Client: A phenylalanine on a strand, with leucines and charged residues nearby, marks this site on a Microbacteriaceae protein-tyrosine-phosphatase.

The target sequence is: MPADTTPPADGVFRVCMVCTGNICRSPMAEVVLRELVRKGGLDDRIAVTSAGTGDWHVGEQADPRTLVSLAQRGYDGQAHRARQFDPAWFDSLDLVVVLDRSHERVVKDWADNDADRSKVRLLASFDPDAGGQLDVPDPYYSTAALFDEVLVTIERSCRALFAQLEPALRHTHHSPMPATPPRPPLPPTRPQPSPEPRT

The starting minibinder, 77 residues long, is: MTLEELLEILRKNGLGKFVKFIEKFGITLEDLKEHPEAYALVFAGRWDRYPDIPDEDEYKDPEERDKRFLEILKKYL

Co-folded model of the target and the binder:
Amino acid sequence: MPADTTPPADGVFRVCMVCTGNICRSPMAEVVLRELVRKGGLDDRIAVTSAGTGDWHVGEQADPRTLVSLAQRGYDGQAHRARQFDPAWFDSLDLVVVLDRSHERVVKDWADNDADRSKVRLLASFDPDAGGQLDVPDPYYSTAALFDEVLVTIERSCRALFAQLEPALRHTHHSPMPATPPRPPLPPTRPQPSPEPRT
Amino acid sequence: MTLEELLEILRKNGLGKFVKFIEKFGITLEDLKEHPEAYALVFAGRWDRYPDIPDEDEYKDPEERDKRFLEILKKYL
């Protein structure tokens, strides 16, 4: 269903996590941030989704190693299904959090204007302890140990991101106006021109 | 410093839309002092969500706009 072109009146701040295939890093980041939001009592004010720059895995679950790492730390990623980022989503998203500089470059190139481009931020840029490391490593071609390390890094960055979002979103919420019907779900992903191959 | 003094500084620096956000949501000096990056991040994400707030901002580059906002908060708060 097409997105509503009117900005949402419900006051929900919408975050989308983006990596290449949407089966490893961005599902980890989505699940971790969503759990922080839930524990913070902000479920009604912050919505978290994820997507990939490519379409190779559309419809698939998260990588089994992603699911194992998540489960070992008490998260549940089983409901995740991969999808490709659609540039039309910029109209409904407030923040697009990318996992590395290659994702940043691709998603910023898809933005039609400077306002949409400015919604794109590196996940690691929120982490004061990152020591200048801007990229979350891609664990896909590596061992289960790297999946676990990546999840730890993602947790630290997501805690920092949540700490920055929480105070402002508690204070900027105001009484919702009587609204049009609930906004429909984001539309299915479409093939991207010149997709970046996943390796 | 008072909130009104800060808001006037923001207006004079071409950051009038931040002033409108601060007024709209009842943000205090203490809020901005305690969490300046949080408010910059949230206002940036919602910049285009409020078409009824006039764009009094003279910046073409949102990164420079947001950086200037934070510089002013750091200098005066």

How do they meet?

Consultant: All structures and binding effects here are computed predictions, not laboratory measurements. Binder helix 4 lays V42 and R46 against that phenylalanine, target F13, while binder R49 pairs with target D94. Each step makes substitutions in the template, meaning the best design so far.

Client: Is the P62H variant a stronger binder than the template?

Consultant: No, it is predicted to be about equivalent. In binder helix 5, proline rests against target D114 and S118. Histidine touches target D114 and A115 and adds a backbone hydrogen bond to D114, while binder F25 loses target H174. The exchanges may cancel, and the template stays.

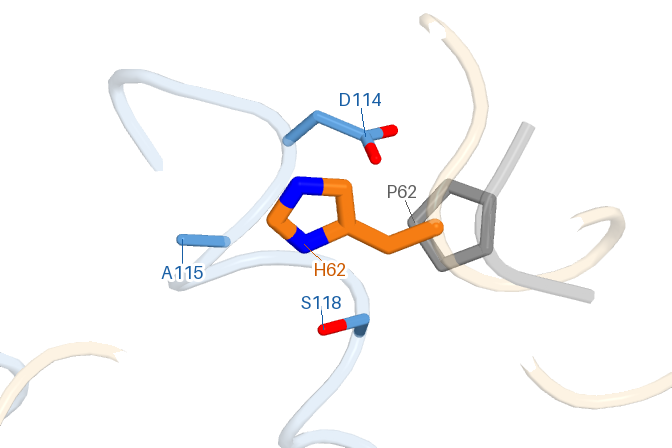
P62H near target D114, A115 and S118, with the old side chain gray, the new one orange and target residues blue. Here and below, any dashes link polar atoms that lie close in one sampled model; some don't hold up in repeat predictions, and the text doesn't count them.

Client: Does binding survive R49Y intact?

Consultant: No, predicted binding weakens greatly. Besides its salt bridge to target D94, this helix 4 arginine hydrogen-bonds to the target backbone at D91, S92 and L93. The tyrosine variant cannot be placed reliably. A neutral ring probably cannot replace a charged group with several hydrogen-bond donors.

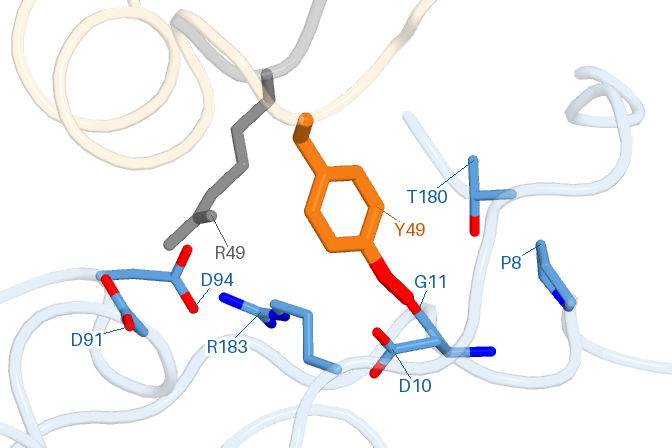
R49Y with target P8, D91 and D94.

Client: For R49Q, which way does binding move, if at all?

Consultant: Downward: predicted binding deteriorates, though less than with tyrosine. No dependable arrangement emerges. Glutamine can donate hydrogen bonds but is shorter and uncharged, suggesting that polarity alone does not satisfy the target loop around D94.

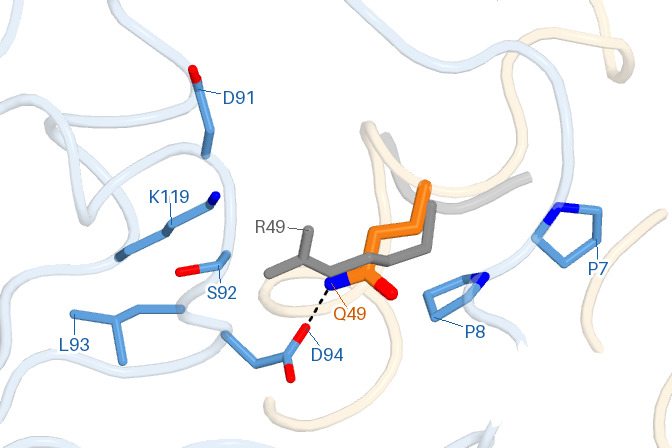
R49Q with target D91, S92, L93 and D94.

Client: What happens to binding when the binder carries A38W?

Consultant: It is predicted to deteriorate sharply. This helix 4 alanine sits against target Q164, and the variant has no trustworthy bound position. I infer that tryptophan is too bulky to fit between the helices.

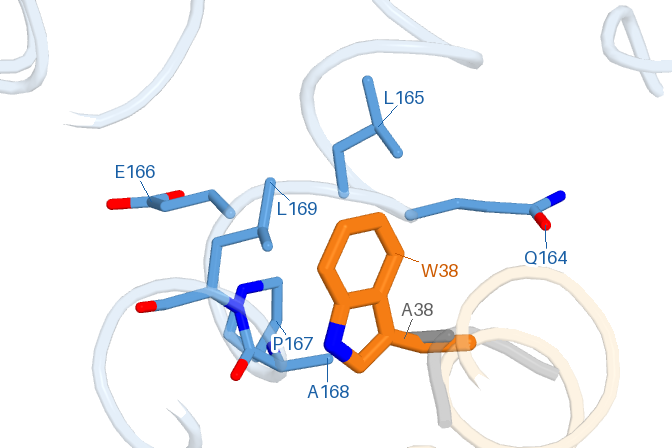
A38W laid onto the earlier design's pose, with target Q164, P167 and A168.

Client: Does V42S/Y59F compromise recognition of the target?

Consultant: Yes, severely in the prediction, which leaves the docking uncertain. Binder V42 nestles against target F13, A168 and L169, whereas binder loop residue Y59 has no lasting contact. A polar serine in that hydrophobic patch is the likelier cause, but the substitutions are not separated.

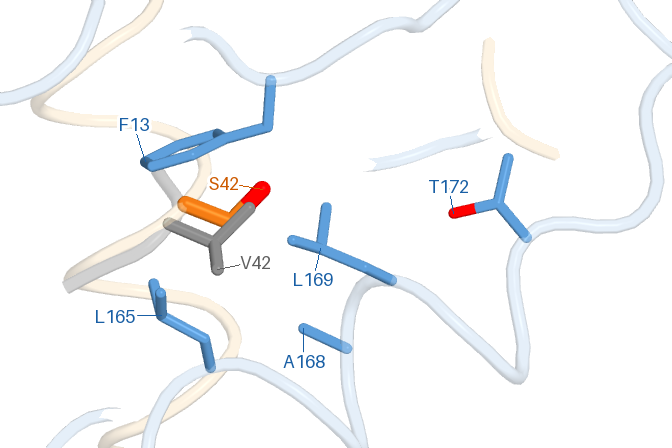
V42S with target F13, A168 and L169.

Client: If G45I/P62Y were made, would binding suffer?

Consultant: Yes, it is expected to suffer. In binder helix 4, G45 only grazes the target, while isoleucine presses on target F13, D94 and L95. Binder Y62 adds target A115 to proline's partners. However, the binder shifts: its F25 and I27 gain target H171, but its V42 leaves target F13 and its R49 loses the hydrogen bond to target D91. Added bulk may displace useful contacts, though neither substitution can be blamed alone.

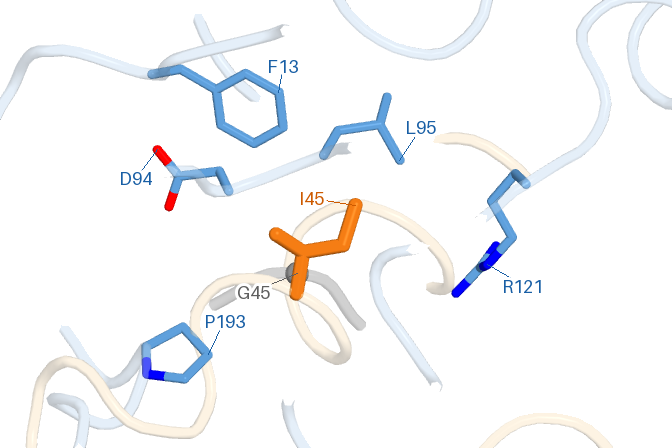
G45I with target F13, D94 and L95.

Client: Is the K24Y variant a stronger binder than the template?

Consultant: Yes, it is predicted to be far stronger, and becomes the template. The lysine in binder helix 2 has no settled partner. Tyrosine lies against target H174 and M177, with backbone hydrogen bonds to target S175. The ring plausibly helps hold that stretch alongside the binder, outweighing the contacts that binder F25 and R49 lose with target H174 and L93, respectively.

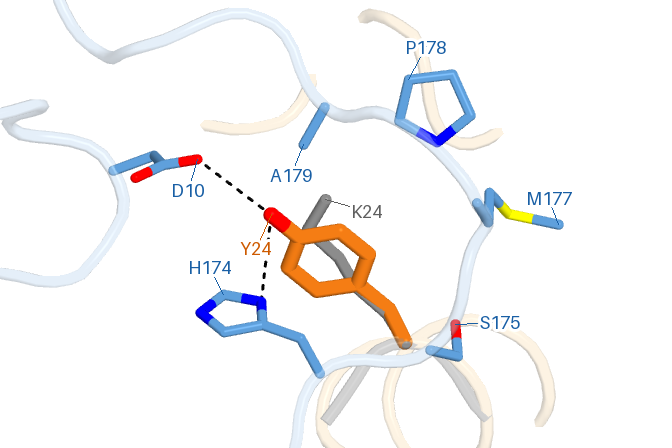
K24Y with target H174, S175 and M177, the old binder laid onto the new pose.

Client: Does binding survive Y24D/R46V intact?

Consultant: No, modelled binding weakens. Binder D24 touches target P178, giving up tyrosine's packing and hydrogen bonds. Binder V46 keeps target F13 and gains M177, but lacks arginine's hydrogen bond to the target G11 backbone. Either loss could matter, and new packing by binder F25 and Y50 apparently does not compensate.

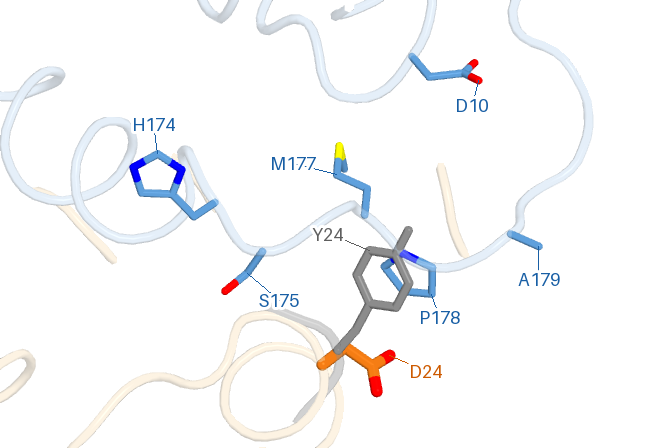
Y24D with target H174, S175, M177 and P178.

Client: For A38S, what is the direction of any change?

Consultant: Upward: predicted binding improves, and serine joins the template. It keeps alanine's contact with target Q164, adds P167, and hydrogen-bonds to the target backbone at Q164 and A168. Binder E63 also regains a salt bridge to target K108. A small hydroxyl group seems to suit a space too tight for tryptophan.

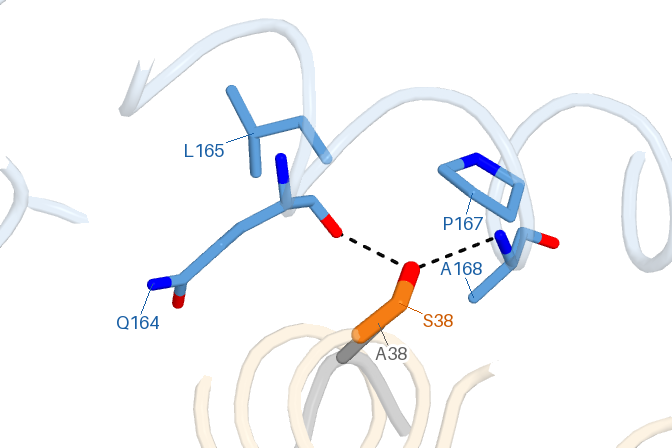
A38S with target Q164, P167 and A168.

Client: What happens when the binder carries R49P?

Consultant: Binding is predicted to deteriorate greatly. Arginine's bonds to target D94 and S92 vanish, and proline merely brushes target P181. The binder moves, bringing its W47 onto target G11 and R183 and parting its D48 from target K119. Proline may distort the helix, but the missing arginine is common to all three replacements here.

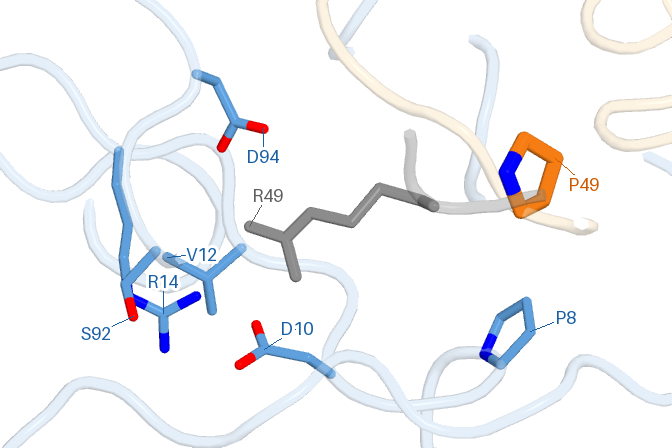
R49P with target P8, S92 and D94.

Client: Does S38Y/L41Y compromise recognition?

Consultant: Yes, predicted recognition is badly compromised, with no credible complex. In the template, binder S38 bonds to the target backbone and binder L41 fits against target F126, Q164 and L165. Crowding at binder position 38 would echo A38W, but the effect of L41Y alone is unknown.

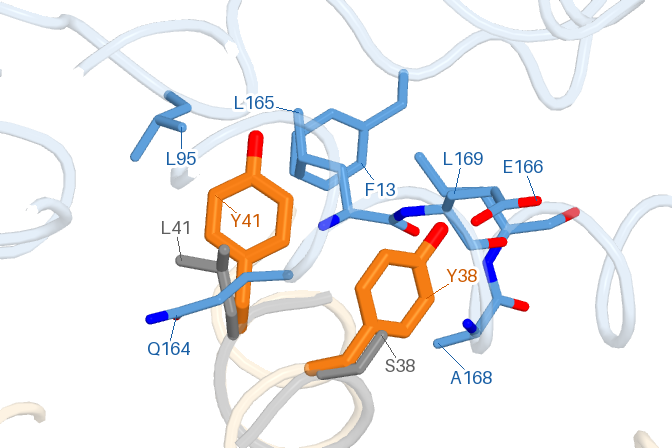
S38Y/L41Y laid onto the earlier design's pose, with target Q164, L165 and A168.

Client: If H35W/Y39N were made, would binding suffer?

Consultant: Yes, heavily, according to the prediction. Binder loop residue H35 leans on target P167, while binder Y39 covers target A168 and hydrogen-bonds to H171. The variant's placement is unresolved. Extra bulk at the first position or lost aromatic packing at the second could be responsible.

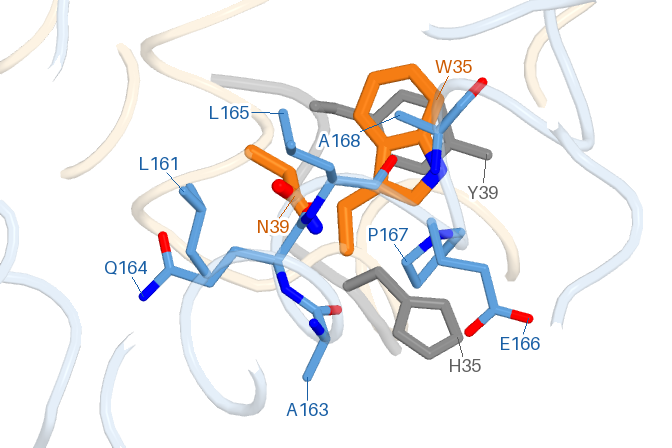
H35W/Y39N laid onto the earlier design's pose, with target Q164, P167 and A168.

Client: Is D48T/D66N a stronger binder than the template?

Consultant: Yes, it is computed to be stronger, and both substitutions are carried forward. In helix 4, binder D48 forms a salt bridge with target K119 but lies near the negative target D116. Threonine packs and hydrogen-bonds with K119 without that repulsion, which may explain the gain. Binder position 66, paired with target R121 at the start, has no stable contact just before or after this step, though a contribution cannot be excluded.

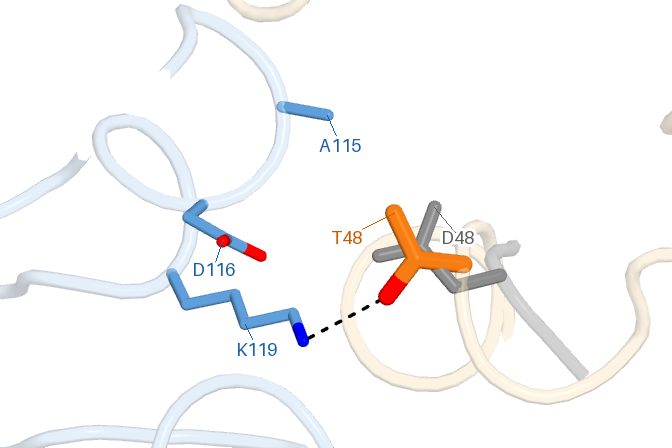
D48T with target A115, D116 and K119.

Client: Does binding survive K33R intact?

Consultant: Yes, predicted binding is essentially unchanged, so the template keeps lysine. Neither side chain at this helix 3 position engages the target consistently, and the charge is preserved.

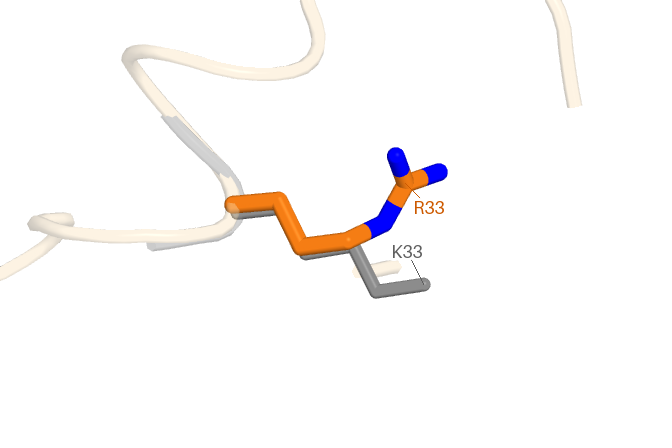
K33R, with no target residue close enough to be drawn.

Client: For D31N/Y39F, does binding move in either direction?

Consultant: No appreciable change is predicted, and the template stays. Binder D31 skims target H171, whereas asparagine rests against it. Binder F39 keeps tyrosine's contact with target A168 and also meets H171, while binder R46 gains a hydrogen bond to target T172. The contacts do not explain why these additions bring no benefit.

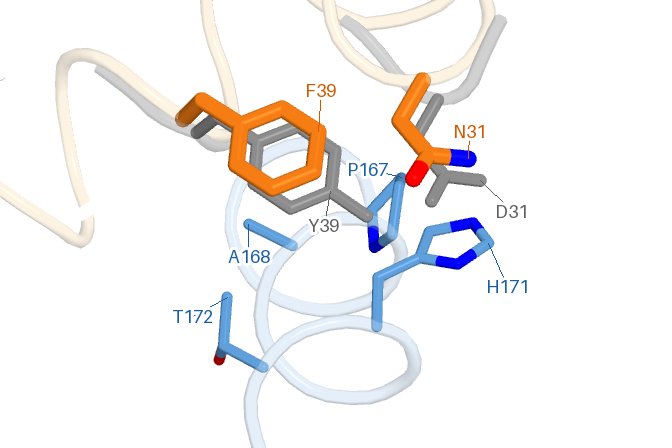
D31N/Y39F with target A168, H171 and T172.

Client: Which design is best overall?

Consultant: K24Y/A38S/D48T/D66N, predicted to bind far better than the start, with a confidently modelled interface.

Its sequence is: MTLEELLEILRKNGLGKFVKFIEYFGITLEDLKEHPESYALVFAGRWTRYPDIPDEDEYKDPEERNKRFLEILKKYL

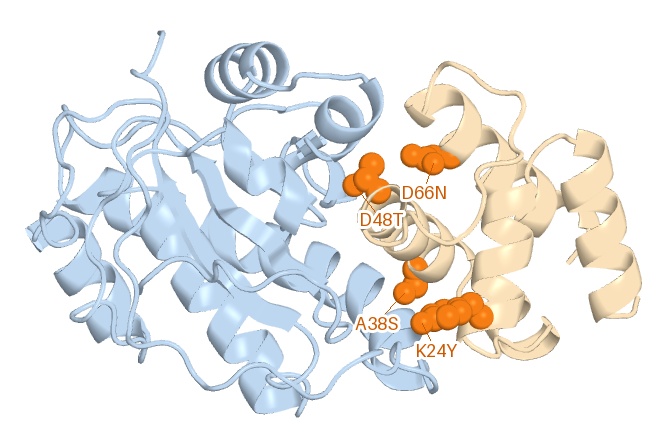
The whole final complex, target pale blue and binder pale orange, with side chains that differ from the start as orange spheres.

Client: What does this target want from a binder?

Consultant: The predictions favor an interface built around binder helix 4. Its hydrophobic L41 and V42 cover target F13, F126, L165 and L169, and its R46 reaches the target G11 backbone. They favor arginine at binder position 49 for target D94 and the adjoining backbone, and a small hydrogen-bond donor, serine, at binder position 38. Paired substitutions suggest a neutral polar residue at binder position 48, near target D116 and K119, and an aromatic ring at 39, whose hydroxyl seems dispensable.

Tyrosine at binder position 24 brings the largest predicted gain, although its contacts around target S175 are not among those of the final model, so that explanation remains tentative.

The predictions disfavor replacing binder R49 or putting a large ring at 38. Less certainly, because these substitutions come in pairs, they disfavor polarity at binder position 42, bulk at 45 and aspartate at 24.